Binder design against a helical face of ATP synthase subunit delta

A phenylalanine, lying between a nonpolar patch and a pair of oppositely charged side chains, was the landmark of this site on the delta subunit of bacterial ATP synthase. The binder set against it was a helical miniprotein of 68 residues.

Target sequence: MSTVVAKRYAQAFFELTEEAGVSEIVQLYMSALDDLHRSSAEFRRLMTNPVITIAEKQRLLDLTLQAKVHAQTLNFLHFLADKQRLDWLPLITSAYMEMCFDRQGLLPATIESNVTLSKTQVEKISERFQQLTGKKIQPDIQVKAEMLGGFKVKINNMIFDHTVEAKLRKFKHSIIND

Starting binder sequence: SDEEEEEEDIAKARSALEEAKRLKASGDSSEAQRELTGAYASLRFVIKVDGHASPEMAELLQEIKKLL

Backbone model:
Amino acid sequence: MSTVVAKRYAQAFFELTEEAGVSEIVQLYMSALDDLHRSSAEFRRLMTNPVITIAEKQRLLDLTLQAKVHAQTLNFLHFLADKQRLDWLPLITSAYMEMCFDRQGLLPATIESNVTLSKTQVEKISERFQQLTGKKIQPDIQVKAEMLGGFKVKINNMIFDHTVEAKLRKFKHSIIND
Amino acid sequence: SDEEEEEEDIAKARSALEEAKRLKASGDSSEAQRELTGAYASLRFVIKVDGHASPEMAELLQEIKKLL
């Protein structure tokens, strides 16, 4: 299963960056690679197109990233190209960042809302979940215009749904069961 | 197979080592260093993913390290 194998690659990379004392700066570059993969169809095509040879993928990675990422990150991408695992990049970057958060004692939390949340609102949500979980929260804010209102917090595999849709559902359930 | 995959990893690292030696001899020291660094990193990734190093991989890793 690609998720399990992707975690092995991420773990290996994480351990090597920890040994070199660069795991935190590499975390920034892994986050930037994740953003690039989400936003650039050209980058996704480079990662997944089997017609592009391994050597050409490595050359294009050098041209695109050599001055913008830590050398260990670029070496890791070359390794993934050699192993024909570049298409796993989003799984690998996600797993690497989770390992960094775990080492840092941070609990990543996705906060979904239909509007941009203020810094104060994000801090209040983070403080509440820090009290509930006992860990410092690393928020990732995602604006989803299709939501009616309120917010949803996803921590690990748990969902704390404070949306208008959830409140209407609870109200409907209360009426039906009465 | 694991043995076939290991042979490929070793062959690739040896090819990079020989290319680095050729580049040093031709005066391309910066490119030689990049080849050595890449090969070193690749072998370390393989060993970490596998969880161990064969004697042949360990010797190759040390040989590359001496030239870095």

All structures and outcomes here came from computational prediction, and none was confirmed by experiment.

That landmark, Phe79, shared a helical surface of the target with Tyr9, Ala12, Phe13, Leu16, Asn75 and Phe76, bordered by Glu15 and Glu19 on one side and Asp82 and Lys83 on the other. The binder's second helix covered the nonpolar middle with Phe45 and Val46 and reached the glutamates with Arg44 and Lys48. Its first helix brought Glu5 and Asp9 to the target's Lys83, and Lys12 to its Asp82. Every substitution below was made in the binder, on the best design so far.

Round 1. Asp9Glu was predicted to be very harmful. The binder's Asp9 had formed a salt bridge with the target's Lys83, and with glutamate there the complex could no longer be modelled with confidence. Since the charge was unchanged, the extra methylene may have misplaced the carboxylate, though the contacts hardly explained so large a loss.

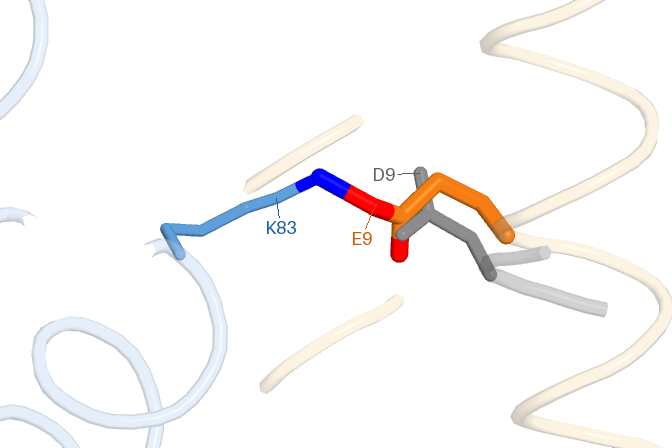
Asp9Glu beside the target's Lys83, with the old side chain in gray, the new one in orange and target residues in blue, as in all the close-ups. Dashes in these pictures mark polar contacts in a single prediction; some don't hold up in repeat predictions, and the text doesn't count them.

Round 2. Lys12Val gave what was expected to be a much weaker binder. The lysine had lain against the target's Asp82 and paired with its charge, and the variant had no reliable docked position. Valine is short, uncharged and poorly suited to helices, any of which could have contributed.

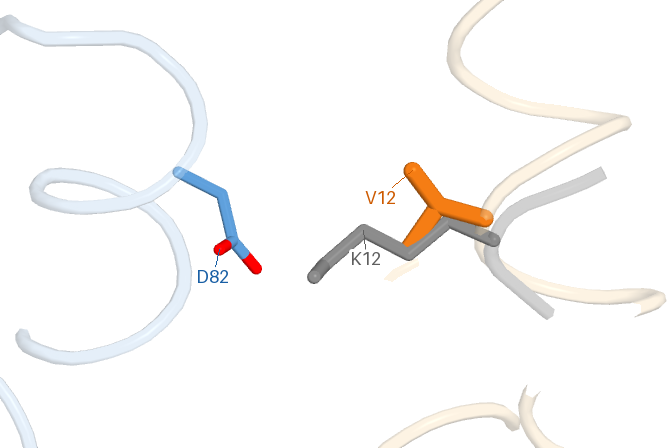
Lys12Val with the target's Asp82.

Round 3. Arg44Glu was predicted to be tolerated, with no real change. Reversing the charge removed the salt bridge to the target's Glu19, but the glutamate still rested on the target's Leu16. The ion pair was apparently dispensable, and the design kept Arg44.

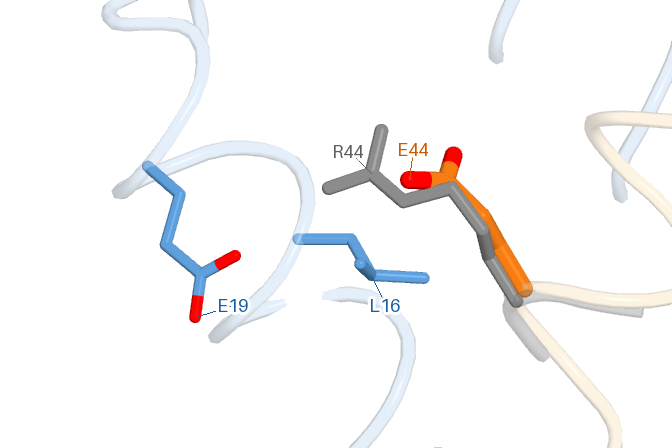
Arg44Glu with the target's Leu16 and Glu19.

Round 4. For Phe45His, the prediction was severe damage. Phe45 had occupied the middle of the site, touching the target's Phe13, Leu16, Asn75, Phe76 and Phe79, and the histidine variant could not be placed convincingly. A polar imidazole probably paid for shedding its water and recovered little in such greasy surroundings.

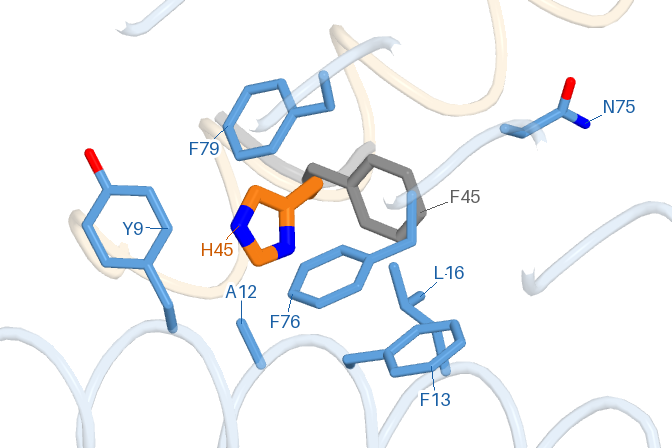
Phe45His laid onto the earlier design's pose, among the target's Tyr9, Ala12, Phe13, Leu16, Asn75, Phe76 and Phe79.

Round 5. Ala41Leu was predicted to be highly damaging. The alanine on the second helix had sat against the target's Asn75, and with leucine no trustworthy complex emerged. The likeliest reading was that the chains came too close here to admit a larger side chain.

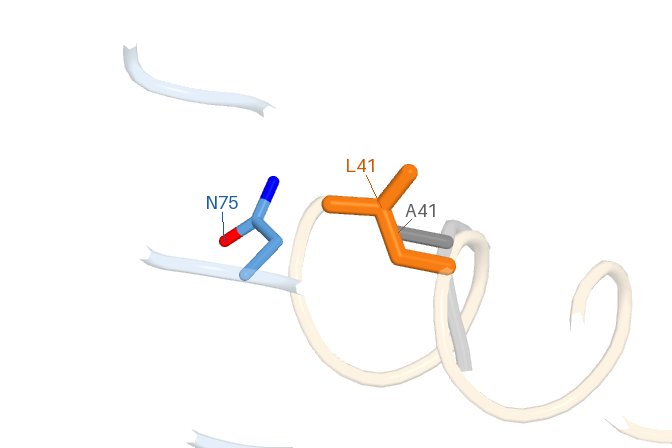
Ala41Leu laid onto the earlier design's pose, next to the target's Asn75.

Round 6. Val49Leu was predicted to be helpful and was carried forward. Valine had only grazed the target's Arg8 and Ala12, whereas leucine settled against its Tyr9, Ala12 and Phe79 and made a backbone hydrogen bond to Arg8. The longer side chain seemed to fill unused nonpolar space, outweighing the loss of the contact between the binder's Phe45 and the target's Asn75.

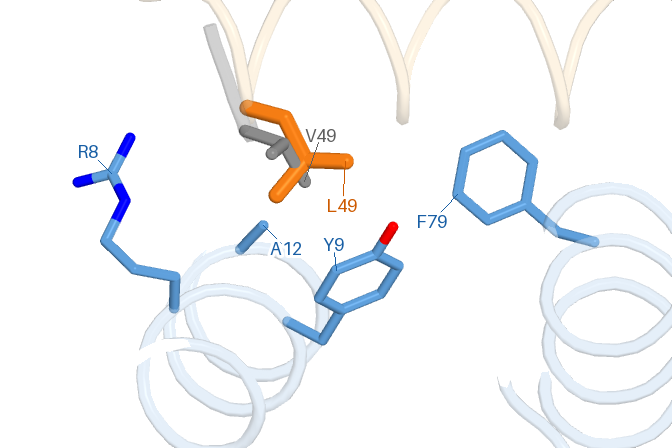
Val49Leu with the target's Arg8, Tyr9, Ala12 and Phe79.

Round 7. With Lys48Val, the design was expected to bind far more weakly. Valine preserved the lysine's packing against the target's Ala12, Glu15 and Leu16, but gave up the salt bridges to Glu15 and Glu19. This pointed to the positive charge as the valuable part of the residue at this acidic edge.

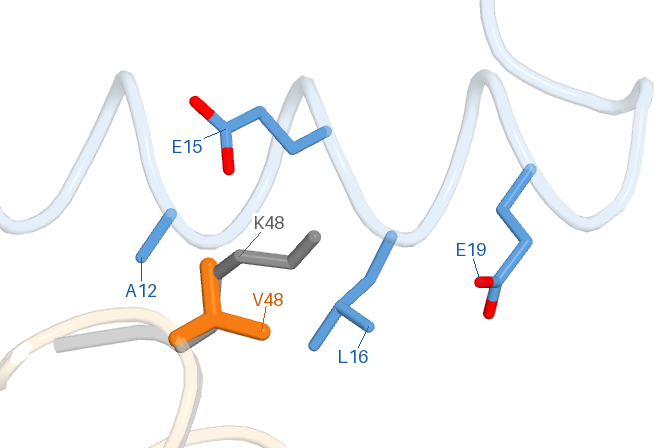
Lys48Val with the target's Ala12, Glu15, Leu16 and Glu19.

Round 8. Lys12Arg was predicted to be advantageous, and the variant became the best design so far. By this stage the lysine met the target's Asp82 only through a salt bridge, while arginine both paired with that residue and packed against it. The broad guanidinium group may have fitted more snugly, despite bringing positive charge near the target's Lys83.

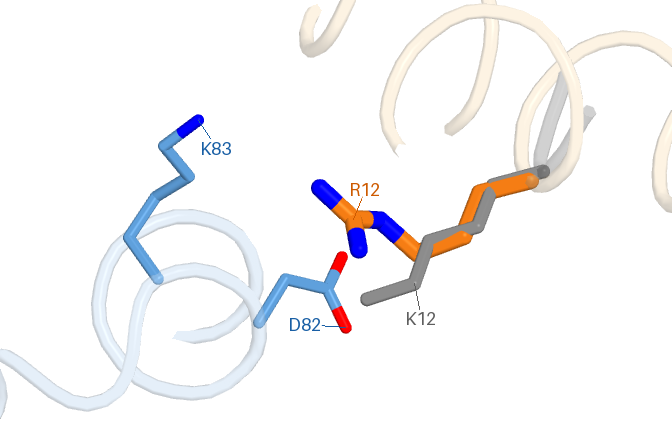
Lys12Arg with the target's Asp82 and Lys83.

Round 9. Ser42Val + Leu49Phe was predicted to be very harmful. Ser42 had just brushed the target's Phe79, and Leu49 had nestled among its Arg8, Tyr9, Ala12 and Phe79. Once both were enlarged, the binder's placement became uncertain. Crowding around Phe79 was plausible, but neither substitution was tried alone, so the blame could not be assigned.

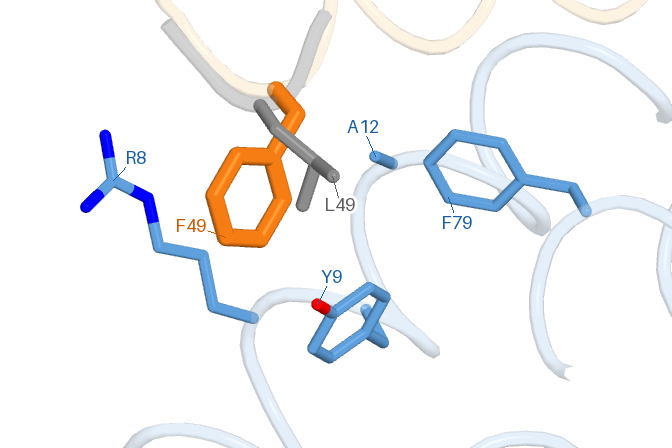
Leu49Phe with the target's Arg8, Tyr9, Ala12 and Phe79.

Round 10. Lys48Ala yielded a weaker expected binder. Alanine still touched the target's Ala12 and Leu16 but lost all contact with Glu15 and Glu19, again suggesting that the charge mattered. The drop was milder than with valine, perhaps because alanine favors a helix, although the two were tried in slightly different designs.

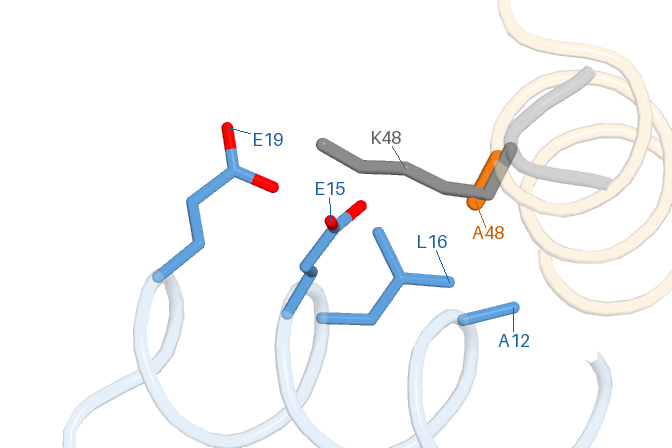
Lys48Ala with the target's Ala12, Glu15, Leu16 and Glu19.

Round 11. Arg12Asp + Ala41Leu was predicted to do great damage, and no dependable complex was found. The first substitution put an acid where arginine had paired with the target's Asp82, and the second added bulk beside its Asn75. Because Ala41Leu had already been enough to unsettle the starting design, this round said little about the aspartate.

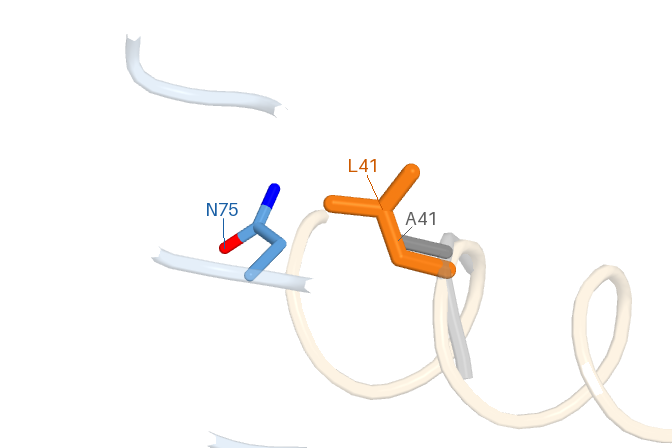
Ala41Leu laid onto the earlier design's pose, beside the target's Asn75.

Round 12. Arg44Phe + Phe45Leu gave what was expected to be a stronger binder, and both substitutions were kept. Phe44 gave up the salt bridge to the target's Glu19 and lay on its Glu15 and Leu16. Leu45 retained the contacts with the target's Phe13, Leu16, Phe76 and Phe79 and added Ala12. Nearby, the binder's Tyr40 came to rest on Leu16 and Glu19, hydrogen bonding to the latter, while its Ala41 left the target's Asn75 and its Lys48 let go of Leu16 and Glu19. The helix appeared to have reseated itself slightly, and the gain could be credited only to the pair.

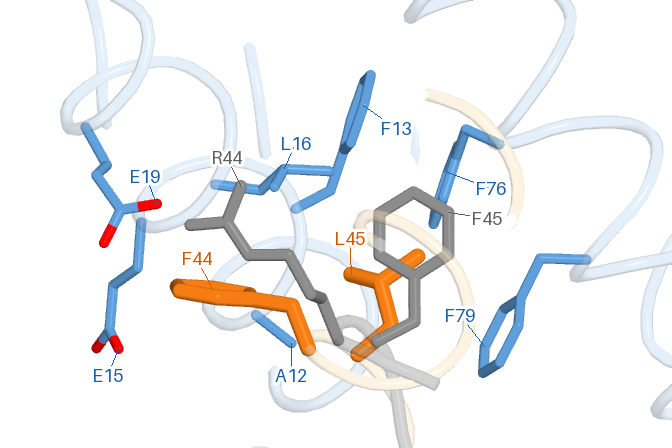
Arg44Phe + Phe45Leu with the target's Ala12, Phe13, Glu15, Leu16, Glu19, Phe76 and Phe79.

Round 13. Ser26Ala was predicted to be harmless but brought no gain, so serine stayed. Neither side chain at this position on the first helix made lasting contact with the target, which fitted the lack of effect.

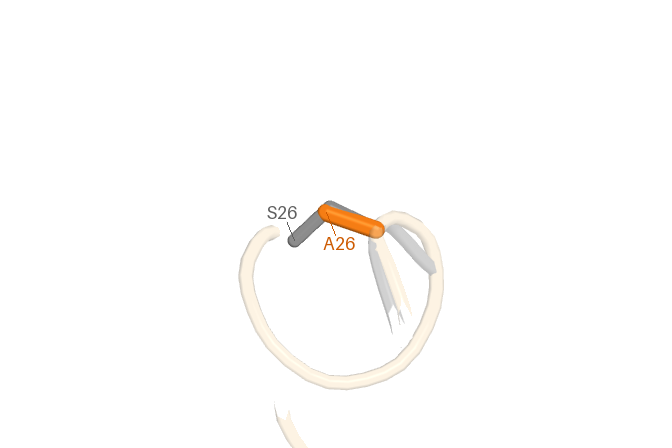
Ser26Ala, with no target residue close enough to be drawn.

Round 14. Val46Tyr was predicted to be harmful. Valine had packed against the target's Phe79, but the larger tyrosine only skimmed Phe79 and Lys83. The binder's Arg12 also lost its packing on the target's Asp82, as did its Lys48 on Glu15. The ring probably did not fit the valine's space and loosened the surrounding interface.

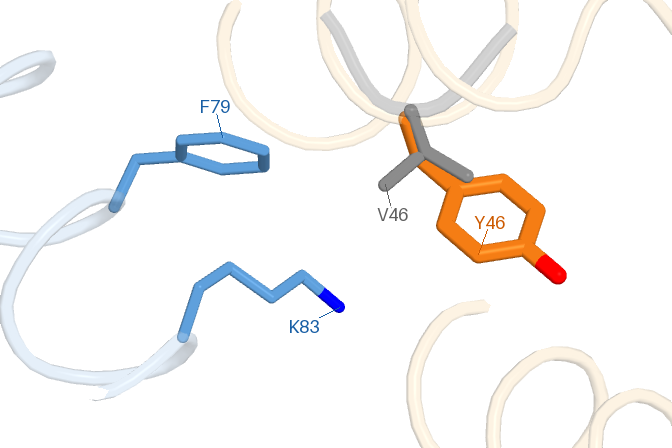
Val46Tyr with the target's Phe79 and Lys83.

Round 15. Arg12Lys was predicted to be tolerated, leaving the design about level, and arginine was retained. Lysine kept the salt bridge to the target's Asp82, losing both the packing against it and the close approach to Lys83. The advantage of arginine in round 8 thus seemed to depend on the rest of the interface, with either base now serving.

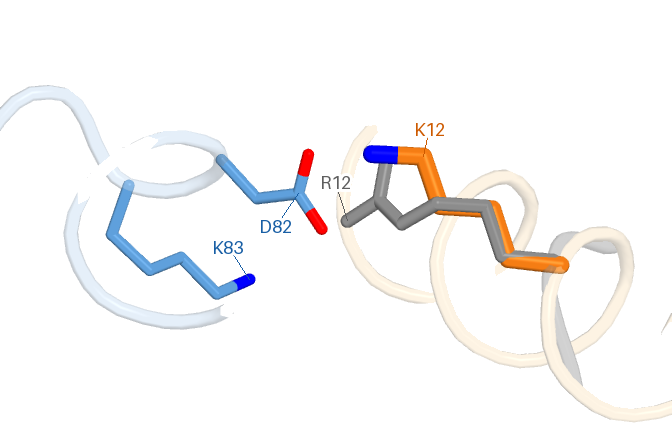
Arg12Lys with the target's Asp82 and Lys83.

Round 16. Arg12Glu was expected to weaken binding. The salt bridge and packing with the target's Asp82 disappeared, and the glutamate found no steady partner, not even the neighboring Lys83. Together with the earlier substitutions here, this suggested that the position needed a positive charge to answer Asp82.

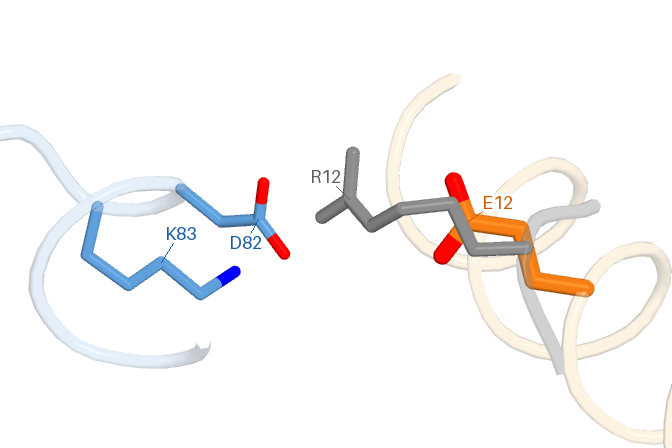
Arg12Glu with the target's Asp82 and Lys83.

Round 17. Leu45Asn was predicted to be severely damaging. Leucine had been seated among the target's Ala12, Phe13, Leu16, Phe76 and Phe79, and the asparagine variant could not be docked with any certainty. The two side chains are similar in shape, so polarity was the likely problem, as with histidine in round 4.

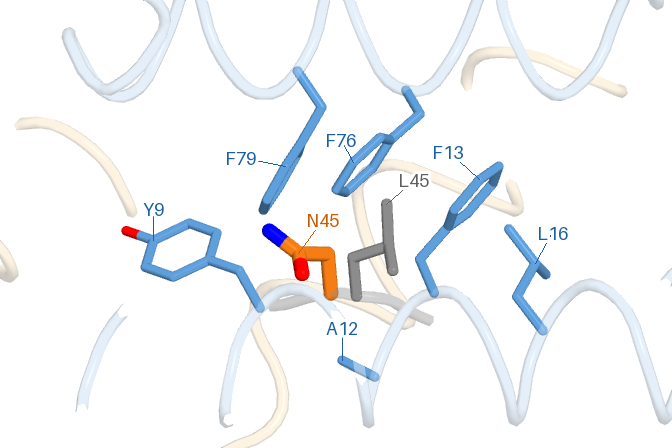
Leu45Asn laid onto the earlier design's pose, among the target's Tyr9, Ala12, Phe13, Leu16, Phe76 and Phe79.

Round 18. Leu45Ile was predicted to be harmless, with no advantage, and leucine remained. Isoleucine lost touch with the target's Phe13 but kept Ala12, Leu16, Phe76 and Phe79. The patch appeared more particular about nonpolar character than about exact shape.

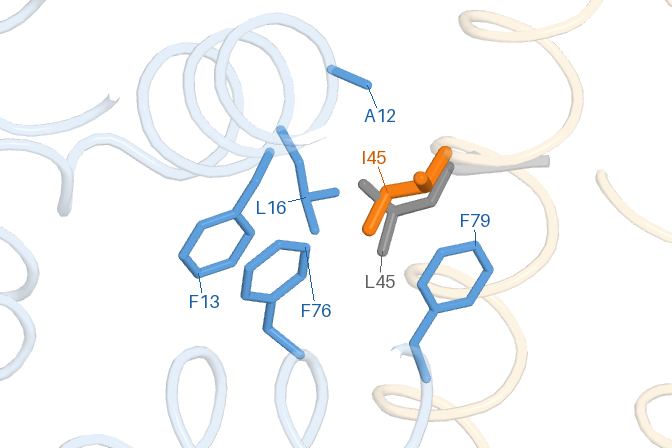
Leu45Ile with the target's Ala12, Phe13, Leu16, Phe76 and Phe79.

The best design overall was the one reached in round 12, carrying Lys12Arg + Arg44Phe + Phe45Leu + Val49Leu. Its interface was modelled with confidence, and it was expected to be a much stronger binder than the starting design.

Final binder sequence: SDEEEEEEDIARARSALEEAKRLKASGDSSEAQRELTGAYASLFLVIKLDGHASPEMAELLQEIKKLL

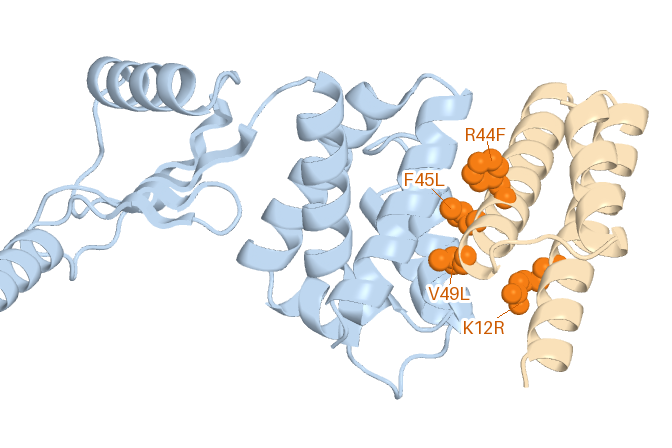
The whole final complex, with the target in pale blue, the binder in pale orange and the side chains that differ from the start as orange spheres.

The predictions favored a nonpolar center on the binder's second helix. Position 45 needed a sizeable hydrophobic side chain for the target's patch around Leu16, Phe76 and Phe79, with leucine, isoleucine and, in the earlier designs, phenylalanine all serving. Leucine at 49 extended that center toward the target's Tyr9, and a compact valine at 46 suited Phe79. Position 44 did not need a positive charge, and phenylalanine there was favored in combination with Leu45, with the binder's Tyr40 meeting the target's Leu16 and Glu19.

Around the center, the predictions favored matched charges: lysine at binder position 48 for the target's Glu15, arginine or lysine at 12 for its Asp82, and aspartate rather than glutamate at 9 for its Lys83. They went against polar side chains at 45, loss of the positive charge at 12 or 48, added bulk at 41 or 46, and enlarging 42 and 49 together.